The target is a Clostridium protein containing a type VII secretion system EssD-like domain. Its binding site pairs a helical surface with neighbouring strands, and the binder is a nanobody. All structures and outcomes here are computer predictions, with nothing measured.

Target sequence: MWCGTKKVSVAKSGIKVASELKNGKALTESEIIASSGIGNLKGTKGGAEAAEKVKYGEQYTKVNGKKALKSNVEYVTEEGYKYATDSSGRISTVEGSLDAGKAKRNAYAQRTVGKDNGRLNTDDGGHLIASIFKGSGELDNLVPMDATLNRGDWKTMESSWAKALDNGKTVDVKIEPIYSGTSQRPTSFKVKYKVDNGRWIKETFTN

Starting nanobody: EVQLVESGGGVVQPGGSLRLSCVASRITEPSPLMAWYRQTPGNQRDWLATIELDGSTYYADSVKGRFTVSRDNAKNTVYLQMNSLRPEDTALYYCRDPIYNYWGQGTLVTVSS

Predicted structure:
Amino acid sequence: MWCGTKKVSVAKSGIKVASELKNGKALTESEIIASSGIGNLKGTKGGAEAAEKVKYGEQYTKVNGKKALKSNVEYVTEEGYKYATDSSGRISTVEGSLDAGKAKRNAYAQRTVGKDNGRLNTDDGGHLIASIFKGSGELDNLVPMDATLNRGDWKTMESSWAKALDNGKTVDVKIEPIYSGTSQRPTSFKVKYKVDNGRWIKETFTN
Amino acid sequence: EVQLVESGGGVVQPGGSLRLSCVASRITEPSPLMAWYRQTPGNQRDWLATIELDGSTYYADSVKGRFTVSRDNAKNTVYLQMNSLRPEDTALYYCRDPIYNYWGQGTLVTVSS
Repeated sequence: MWCGTKKVSVAKSGIKVASELKNGKALTESEIIASSGIGNLKGTKGGAEAAEKVKYGEQYTKVNGKKALKSNVEYVTEEGYKYATDSSGRISTVEGSLDAGKAKRNAYAQRTVGKDNGRLNTDDGGHLIASIFKGSGELDNLVPMDATLNRGDWKTMESSWAKALDNGKTVDVKIEPIYSGTSQRPTSFKVKYKVDNGRWIKETFTN
Repeated sequence: EVQLVESGGGVVQPGGSLRLSCVASRITEPSPLMAWYRQTPGNQRDWLATIELDGSTYYADSVKGRFTVSRDNAKNTVYLQMNSLRPEDTALYYCRDPIYNYWGQGTLVTVSS
């Protein structure tokens, strides 16, 4: 909802107007219009400054009749995992404190994530937060991931987190899929994690 | 702090075998998870194999069937048995404790005729 319109809340087709004030730099309706020749405003680019917080369950939309994530939103799962999406409706970050458990997998979602938009035939539908940490089996936590990475080095990292939790340690993580163009397939992942109050460990995985 | 020291690298002909060792020191208990990586100049480290405290293992496709990871917890040692070595296995080999991100210094394996 932008200031400068008299009414303001517009729940329309995944498009939204940025908020009226951020860090003391409010945009008026006229400044928004002057910055574009666009007939209707689109969602802003992903990132903390522009992302709209949505209720968990409301992060979805349809693109060409297929289920997809909304652009430029944040959603938080019941487990406390916080996700953000970018301007192309792709998961740009997830972060949280891991908790041991088991979430249901969705084989169809795993087979189909990123299909026809960057997915390779040999990719897995990789969980960003593994199911053994109660990560969702749905589109809101899946990306196309190189199967060797997913079943190897990525699995090793997840196993290390599981072992830390089994030993009564805490594990905090942040995962940032990195993309090129409009592809739904990440080119790499930036990951950082911390066990208890130790230092942040950073890794980058080529996908 | 924990120290990991690899050994057993060397020069070997194609088709040959080597066994690498990784000894952990300054530890109070065996790490529940250890892994082997290798690196060629100018490239990222490649994951090869992981072994858990209970002996469960998994391997990269490129080495499956040729390499075997094992551990002797009484000696705080993890091994990488490398068989049927190929010139493309030439690399600096590292062991790692992924939980705390401890790495060894690496041991060089050269496979050439």

Residues are numbered sequentially along each chain, without an antibody numbering scheme. At the start, the nanobody's CDR1 and CDR2 loops lie against the target helix, CDR3 reaches from the helix to the strands, and framework residues touch both. Each design is compared with the parent sequence, meaning the best one so far, and a mutation is carried forward only if its design ranks higher.

Q: Binder Leu33, in CDR1, rests against Ser159 on the target helix. What does Leu33Trp do?

A: The design ranks far lower. No reliable binding pose emerges, so new contacts cannot be assigned. The bulky indole may be hard to fit so close to the helix.

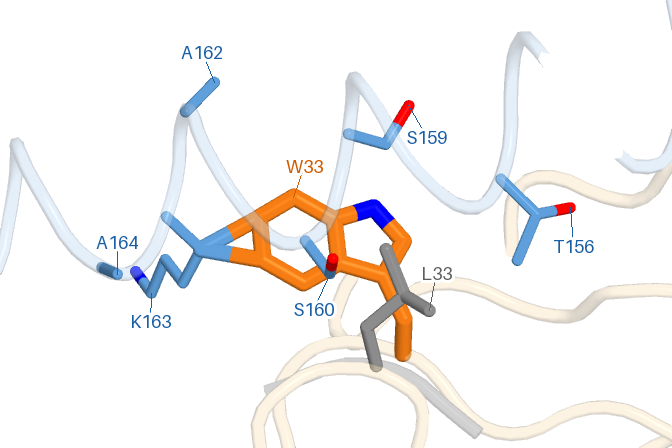
Leu33Trp near target Ser159, Ser160 and Lys163, with the old side chain gray, the new one orange and target residues blue, as in every close-up. Throughout, dashed lines are the polar contacts of just the one model drawn; the text goes by what most predictions agree on, which may be fewer bonds.

Q: In CDR3, binder Asn101 touches Ile201 on a target strand. How does Asn101Leu fare?

A: It ranks much lower. Leucine still touches Ile201, but binder Trp47 and Tyr58 lose their hydrogen bonds to target Thr156, and binder Thr50 loses its packing there. Pairing hydrophobic side chains seems to come at the cost of the fit along the helix.

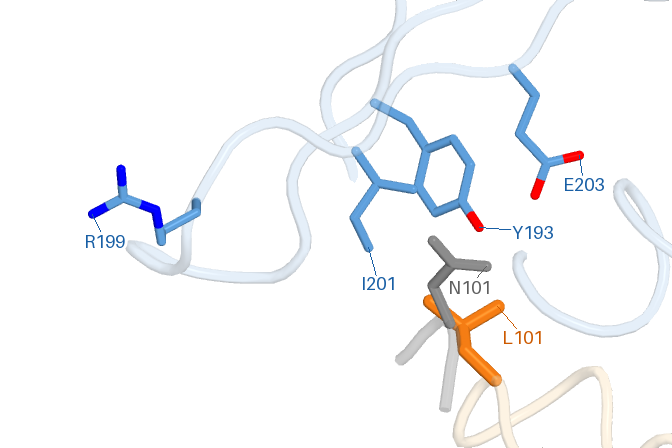
Asn101Leu beside target Tyr193, Arg199, Ile201 and Glu203.

Q: Binder Tyr100, also in CDR3, lies against target Val195. What follows from Tyr100Trp?

A: The ranking is essentially unchanged, and the parent sequence keeps tyrosine. Tryptophan holds the Val195 contact and also reaches Lys169 in a target loop. Either aromatic ring appears able to cover the valine, with no evident benefit from the extra reach.

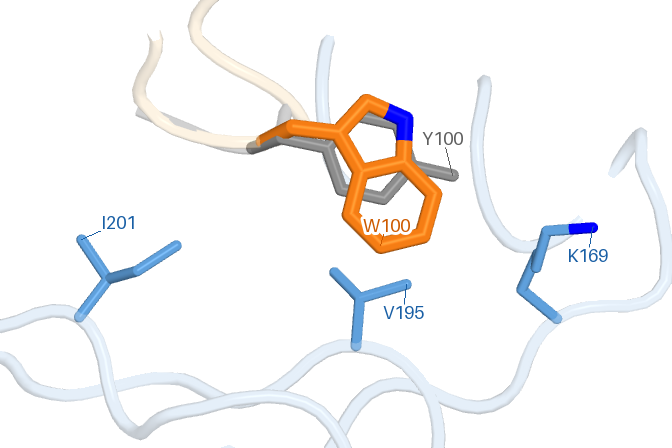
Tyr100Trp with target Lys169, Val195 and Ile201.

Q: Leu33Met puts a flexible, unbranched side chain where the binder's leucine meets target Ser159. Where does this design rank?

A: Far lower than the parent sequence. Methionine spreads across target Thr156, Ser159, Ser160 and Lys163, so it touches more of the helix than leucine does. These contacts do not explain the drop.

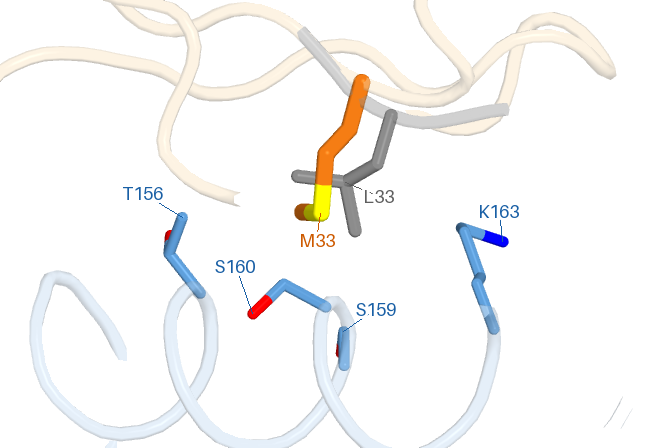
Leu33Met against target Thr156, Ser159, Ser160 and Lys163.

Q: Binder Thr50, in CDR2, sits against target Thr156 and hydrogen-bonds to it. What is the effect of Thr50Val?

A: This design ranks higher and becomes the parent sequence. Valine, similar in shape but with a methyl in place of the hydroxyl, keeps the packing without the hydrogen bond. Binder Pro98 also gains contact with target Ser160. A plausible reason is that the hydrogen bond does not repay the cost of taking the hydroxyl out of water.

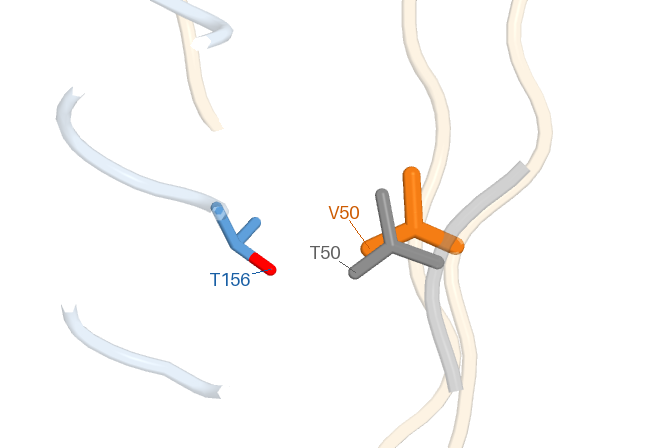
Thr50Val next to target Thr156.

Q: Binder Arg96, in CDR3, forms a salt bridge with Glu203 on a target strand. What happens with Arg96Gly?

A: The result ranks far lower, and the nanobody cannot be placed with confidence. Glycine removes the positive charge and loosens the backbone, either of which could unsettle the loop.

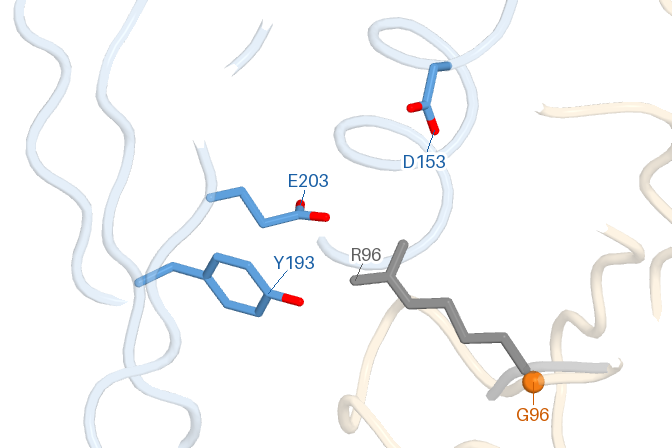
Arg96Gly, laid onto the earlier design's pose, with target Asp153, Tyr193 and Glu203.

Q: On the binder's CDR2, Tyr58 leans on Lys155 of the target helix. How does Tyr58Asp compare?

A: It ranks higher, so Asp58 joins Val50 in the parent sequence. The aspartate forms a salt bridge with Lys155, and the pose shifts, with binder Leu33 touching target Ser160 in place of Lys163. Charge pairing probably helps, though the altered seating may contribute too.

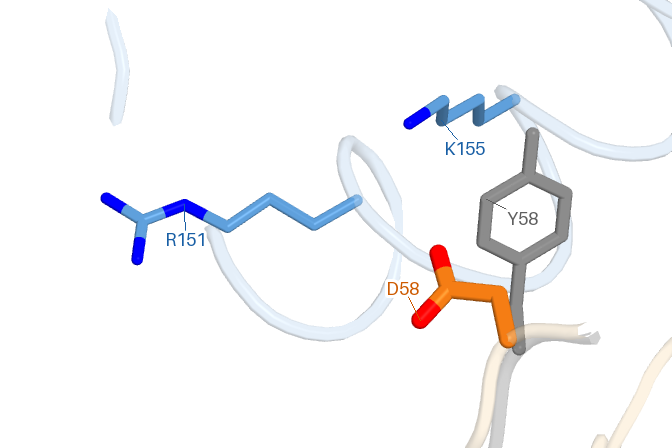
Tyr58Asp with target Arg151 and Lys155.

Q: Arg96Tyr exchanges the binder arginine that pairs with target Glu203 for a large, neutral aromatic. What is the outcome?

A: The design ranks much lower, with no dependable pose. Since both glycine and tyrosine fare badly here, the position likely depends on arginine's charge and reach more than on bulk.

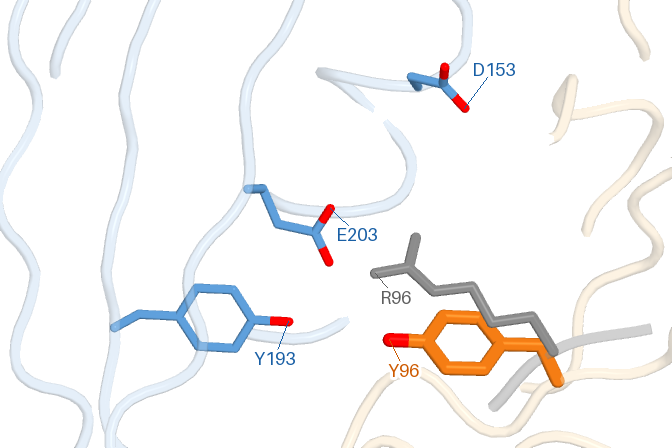
Arg96Tyr near target Asp153, Tyr193 and Glu203.

Q: In the current parent sequence, binder Val50 only grazes target Thr156. What does Val50Thr do now that Asp58 is present?

A: The reversal ranks far lower. The hydrogen bond to Thr156 returns, while binder Pro98 loses contact with target Ser160. This mirrors the earlier comparison and supports the inference that a nonpolar group suits this spot, with either residue at binder position 58.

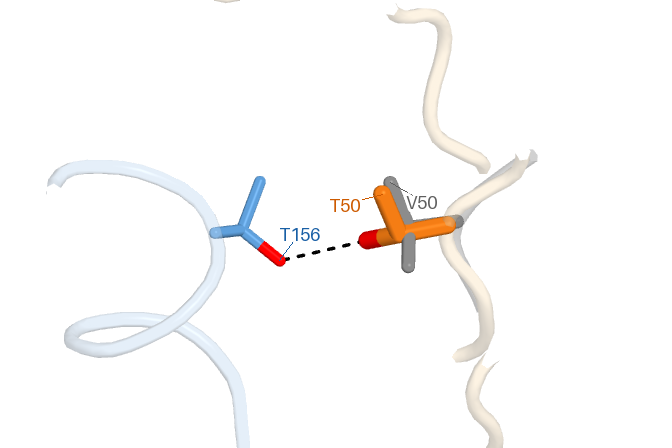
Val50Thr beside target Thr156.

Q: Asn101Tyr places a ring where the binder's small amide meets target Ile201. How does it rank?

A: Much lower. Tyrosine still lies against Ile201, and the contacts offer no clear cause. Taken with the leucine result, this suggests a preference for asparagine's small polar side chain, perhaps because of the loop shape it allows.

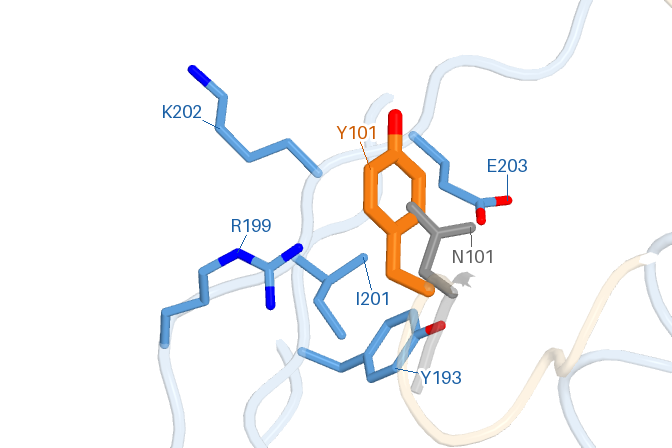
Asn101Tyr among target Tyr193, Arg199, Ile201, Lys202 and Glu203.

Q: Binder Ile99, in CDR3, presses against Ser160 on the target helix. What comes of Ile99Asn?

A: This design ranks far lower, and its placement on the target is uncertain. An amide needs hydrogen-bond partners when shielded from water, so it may be a poor substitute for isoleucine's hydrocarbon surface.

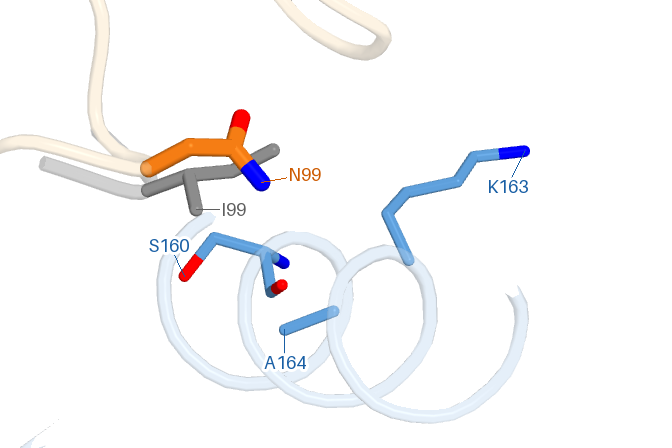
Ile99Asn, laid onto the earlier design's pose, with target Ser160, Lys163 and Ala164.

Q: Binder Pro32, in CDR1, contacts target Lys163. How does Pro32Phe affect the design?

A: It ranks lower. Phenylalanine touches both Lys163 and target Asn167, and binder Leu33 regains contact with Lys163. The added contacts do not account for the decline, but losing proline's constraint on the backbone might.

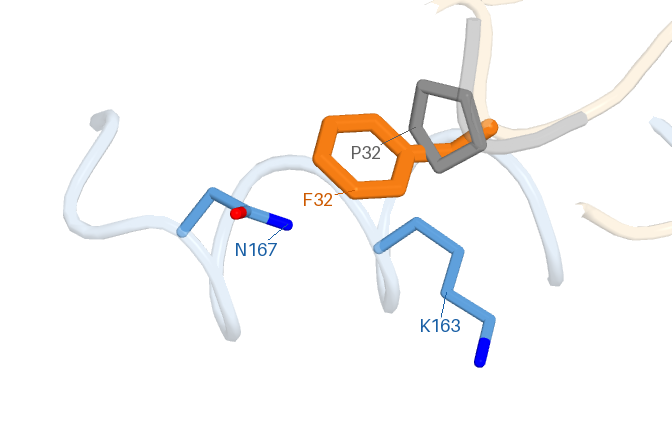
Pro32Phe alongside target Lys163 and Asn167.

Q: In CDR3, binder Pro98 nestles against target Thr156 and Ser160 and makes a backbone hydrogen bond to target Tyr193. What about Pro98Leu?

A: The mutation gives a lower-ranking design. The nanobody adopts a different pose, in which Leu98 makes a backbone hydrogen bond to Ser160 in place of proline's interactions. The rigid ring may be what holds this loop against helix and strand together.

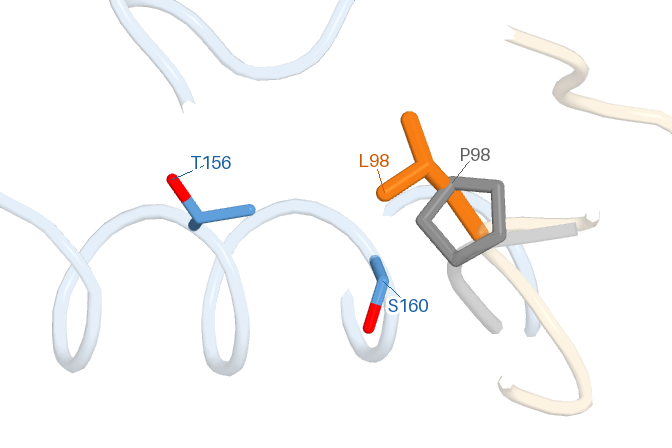
Pro98Leu with target Thr156 and Ser160, the old binder laid onto the new pose.

Q: Pro98Val brings a side chain closer to proline's size to the same binder position, which meets target Thr156, Ser160 and Tyr193. Where does it land?

A: It also ranks lower. Valine retains only the Thr156 contact. The pose shifts, bringing binder Leu33 and Ile99 against target Lys163 and taking binder Tyr100 off target Val195. Both replacements lose the Tyr193 hydrogen bond, which points to a role for proline's backbone geometry.

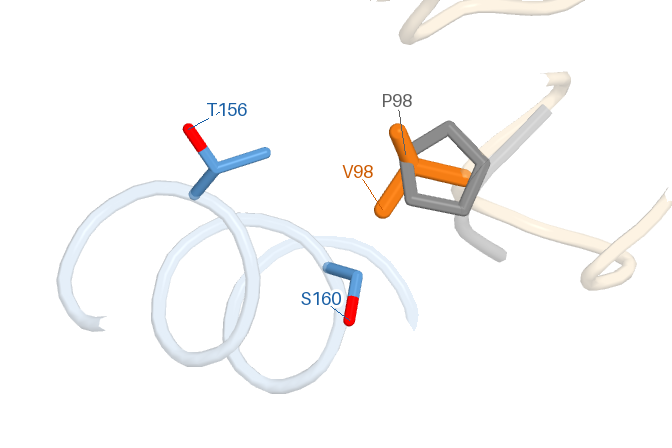
Pro98Val with target Thr156 and Ser160, the old binder laid onto the new pose.

Q: Ile99Arg introduces a long, charged side chain where the binder's isoleucine touches target Ser160. What results?

A: A design that ranks far lower. The arginine ends up near target Lys169, another positive charge. In the shifted pose, binder Leu33, Pro98 and Tyr100 lose their contacts with target Ser160, Thr156 and Val195, respectively. Repulsion may contribute, but neutral asparagine also fares badly, so the shared cause is probably the loss of a compact hydrophobic side chain.

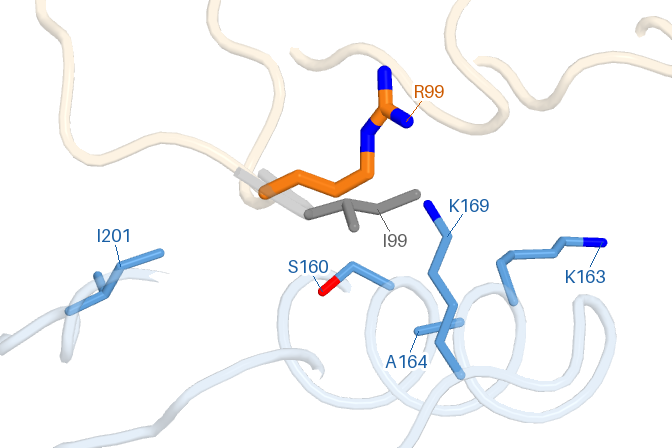
Ile99Arg amid target Ser160, Lys163, Ala164, Lys169 and Ile201.

Q: Binder Ala35, at the end of CDR1, makes only glancing contact with target Thr156. What does Ala35Gln change?

A: The design ranks much lower and yields no trustworthy pose. Light contact need not mean spare room, and glutamine may be too large or too polar for this space.

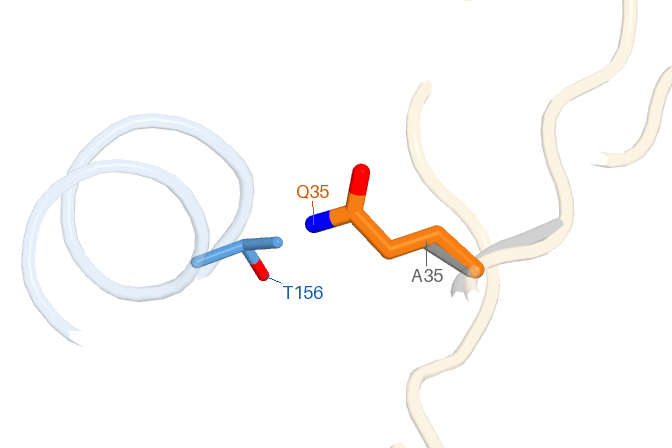
Ala35Gln, laid onto the earlier design's pose, near target Thr156.

Q: Binder Leu33 now lies across target Ser159 and Ser160. How does Leu33Tyr perform?

A: It ranks far lower. Tyrosine keeps both serine contacts and adds target Thr156. As the pose shifts, binder Arg96 gains a salt bridge with target Asp153 and binder Ile99 a backbone hydrogen bond to target Tyr193, while binder Pro32 leaves target Lys163. The contacts alone do not explain so large a fall, though the ring, like tryptophan's, may fit awkwardly.

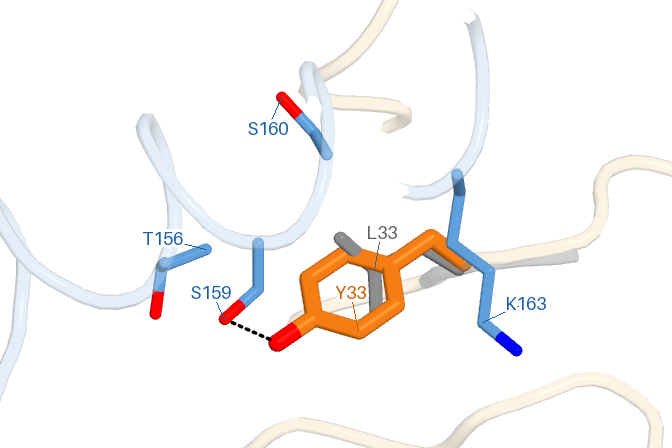
Leu33Tyr facing target Thr156, Ser159, Ser160 and Lys163.

Q: Leu33Ile keeps the size of the binder side chain on target Ser159 and Ser160 but moves its branch next to the backbone. How does it compare?

A: The design ranks higher, and Ile33 enters the parent sequence. Isoleucine touches both serines and target Lys163, and binder Ile99 gains a backbone hydrogen bond to target Tyr193. Methionine also reaches Lys163, and the tyrosine design also has that hydrogen bond, so neither feature is sufficient. Isoleucine's compact, less flexible shape probably fits the helix with less strain.

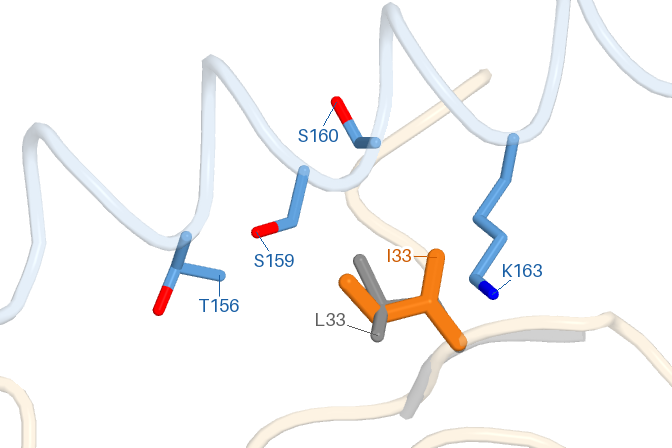
Leu33Ile against target Thr156, Ser159, Ser160 and Lys163.

The best design overall combines Leu33Ile, Thr50Val and Tyr58Asp. It ranks far higher than the starting nanobody, and its interface is predicted with confidence.

Final nanobody: EVQLVESGGGVVQPGGSLRLSCVASRITEPSPIMAWYRQTPGNQRDWLAVIELDGSTDYADSVKGRFTVSRDNAKNTVYLQMNSLRPEDTALYYCRDPIYNYWGQGTLVTVSS

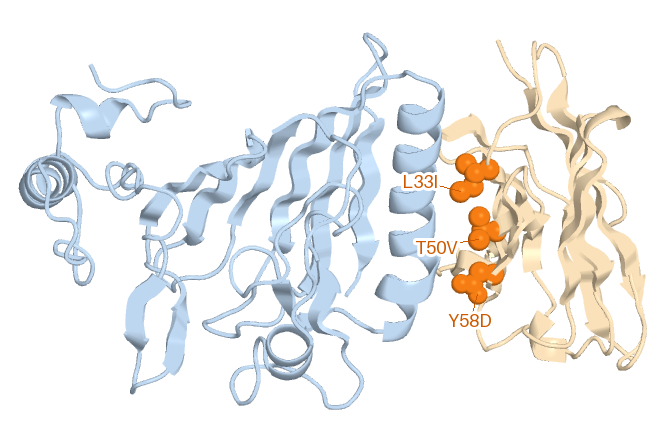
The whole final complex, with the target pale blue, the binder pale orange and the side chains changed by Leu33Ile, Thr50Val and Tyr58Asp as orange spheres.

Along the target helix, the predictions favor compact, nonpolar binder side chains: Ile33 over target Ser159, Ser160 and Lys163, Val50 and a small Ala35 by target Thr156, and Ile99 on target Ser160. They also favor proline at binder positions 32 and 98, with the backbone at 98 and 99 hydrogen-bonded to target Tyr193. Aspartate is preferred to tyrosine at binder position 58, although its salt bridge with target Lys155 is not among the final design's contacts, so its lasting role is uncertain.

On the strand side, the predictions favor binder Arg96 opposite target Glu203, an aromatic at position 100 over target Val195, and Asn101 beside target Ile201. The modelled interface also includes binder Tyr37 on target Asp153, Gln44 on target Thr206, Trp47 on target Gly152, Asp153 and Thr156, and Glu52 paired with target Lys163, but no design tests those positions.

The predictions argue against aromatic or long, flexible side chains at binder position 33, polar replacements at 35, 50 and 99, larger hydrophobic groups at 101, and giving up Arg96 or either proline. On this surface, a well-fitting shape appears to matter more for predicted binding than an extra contact or hydrogen bond.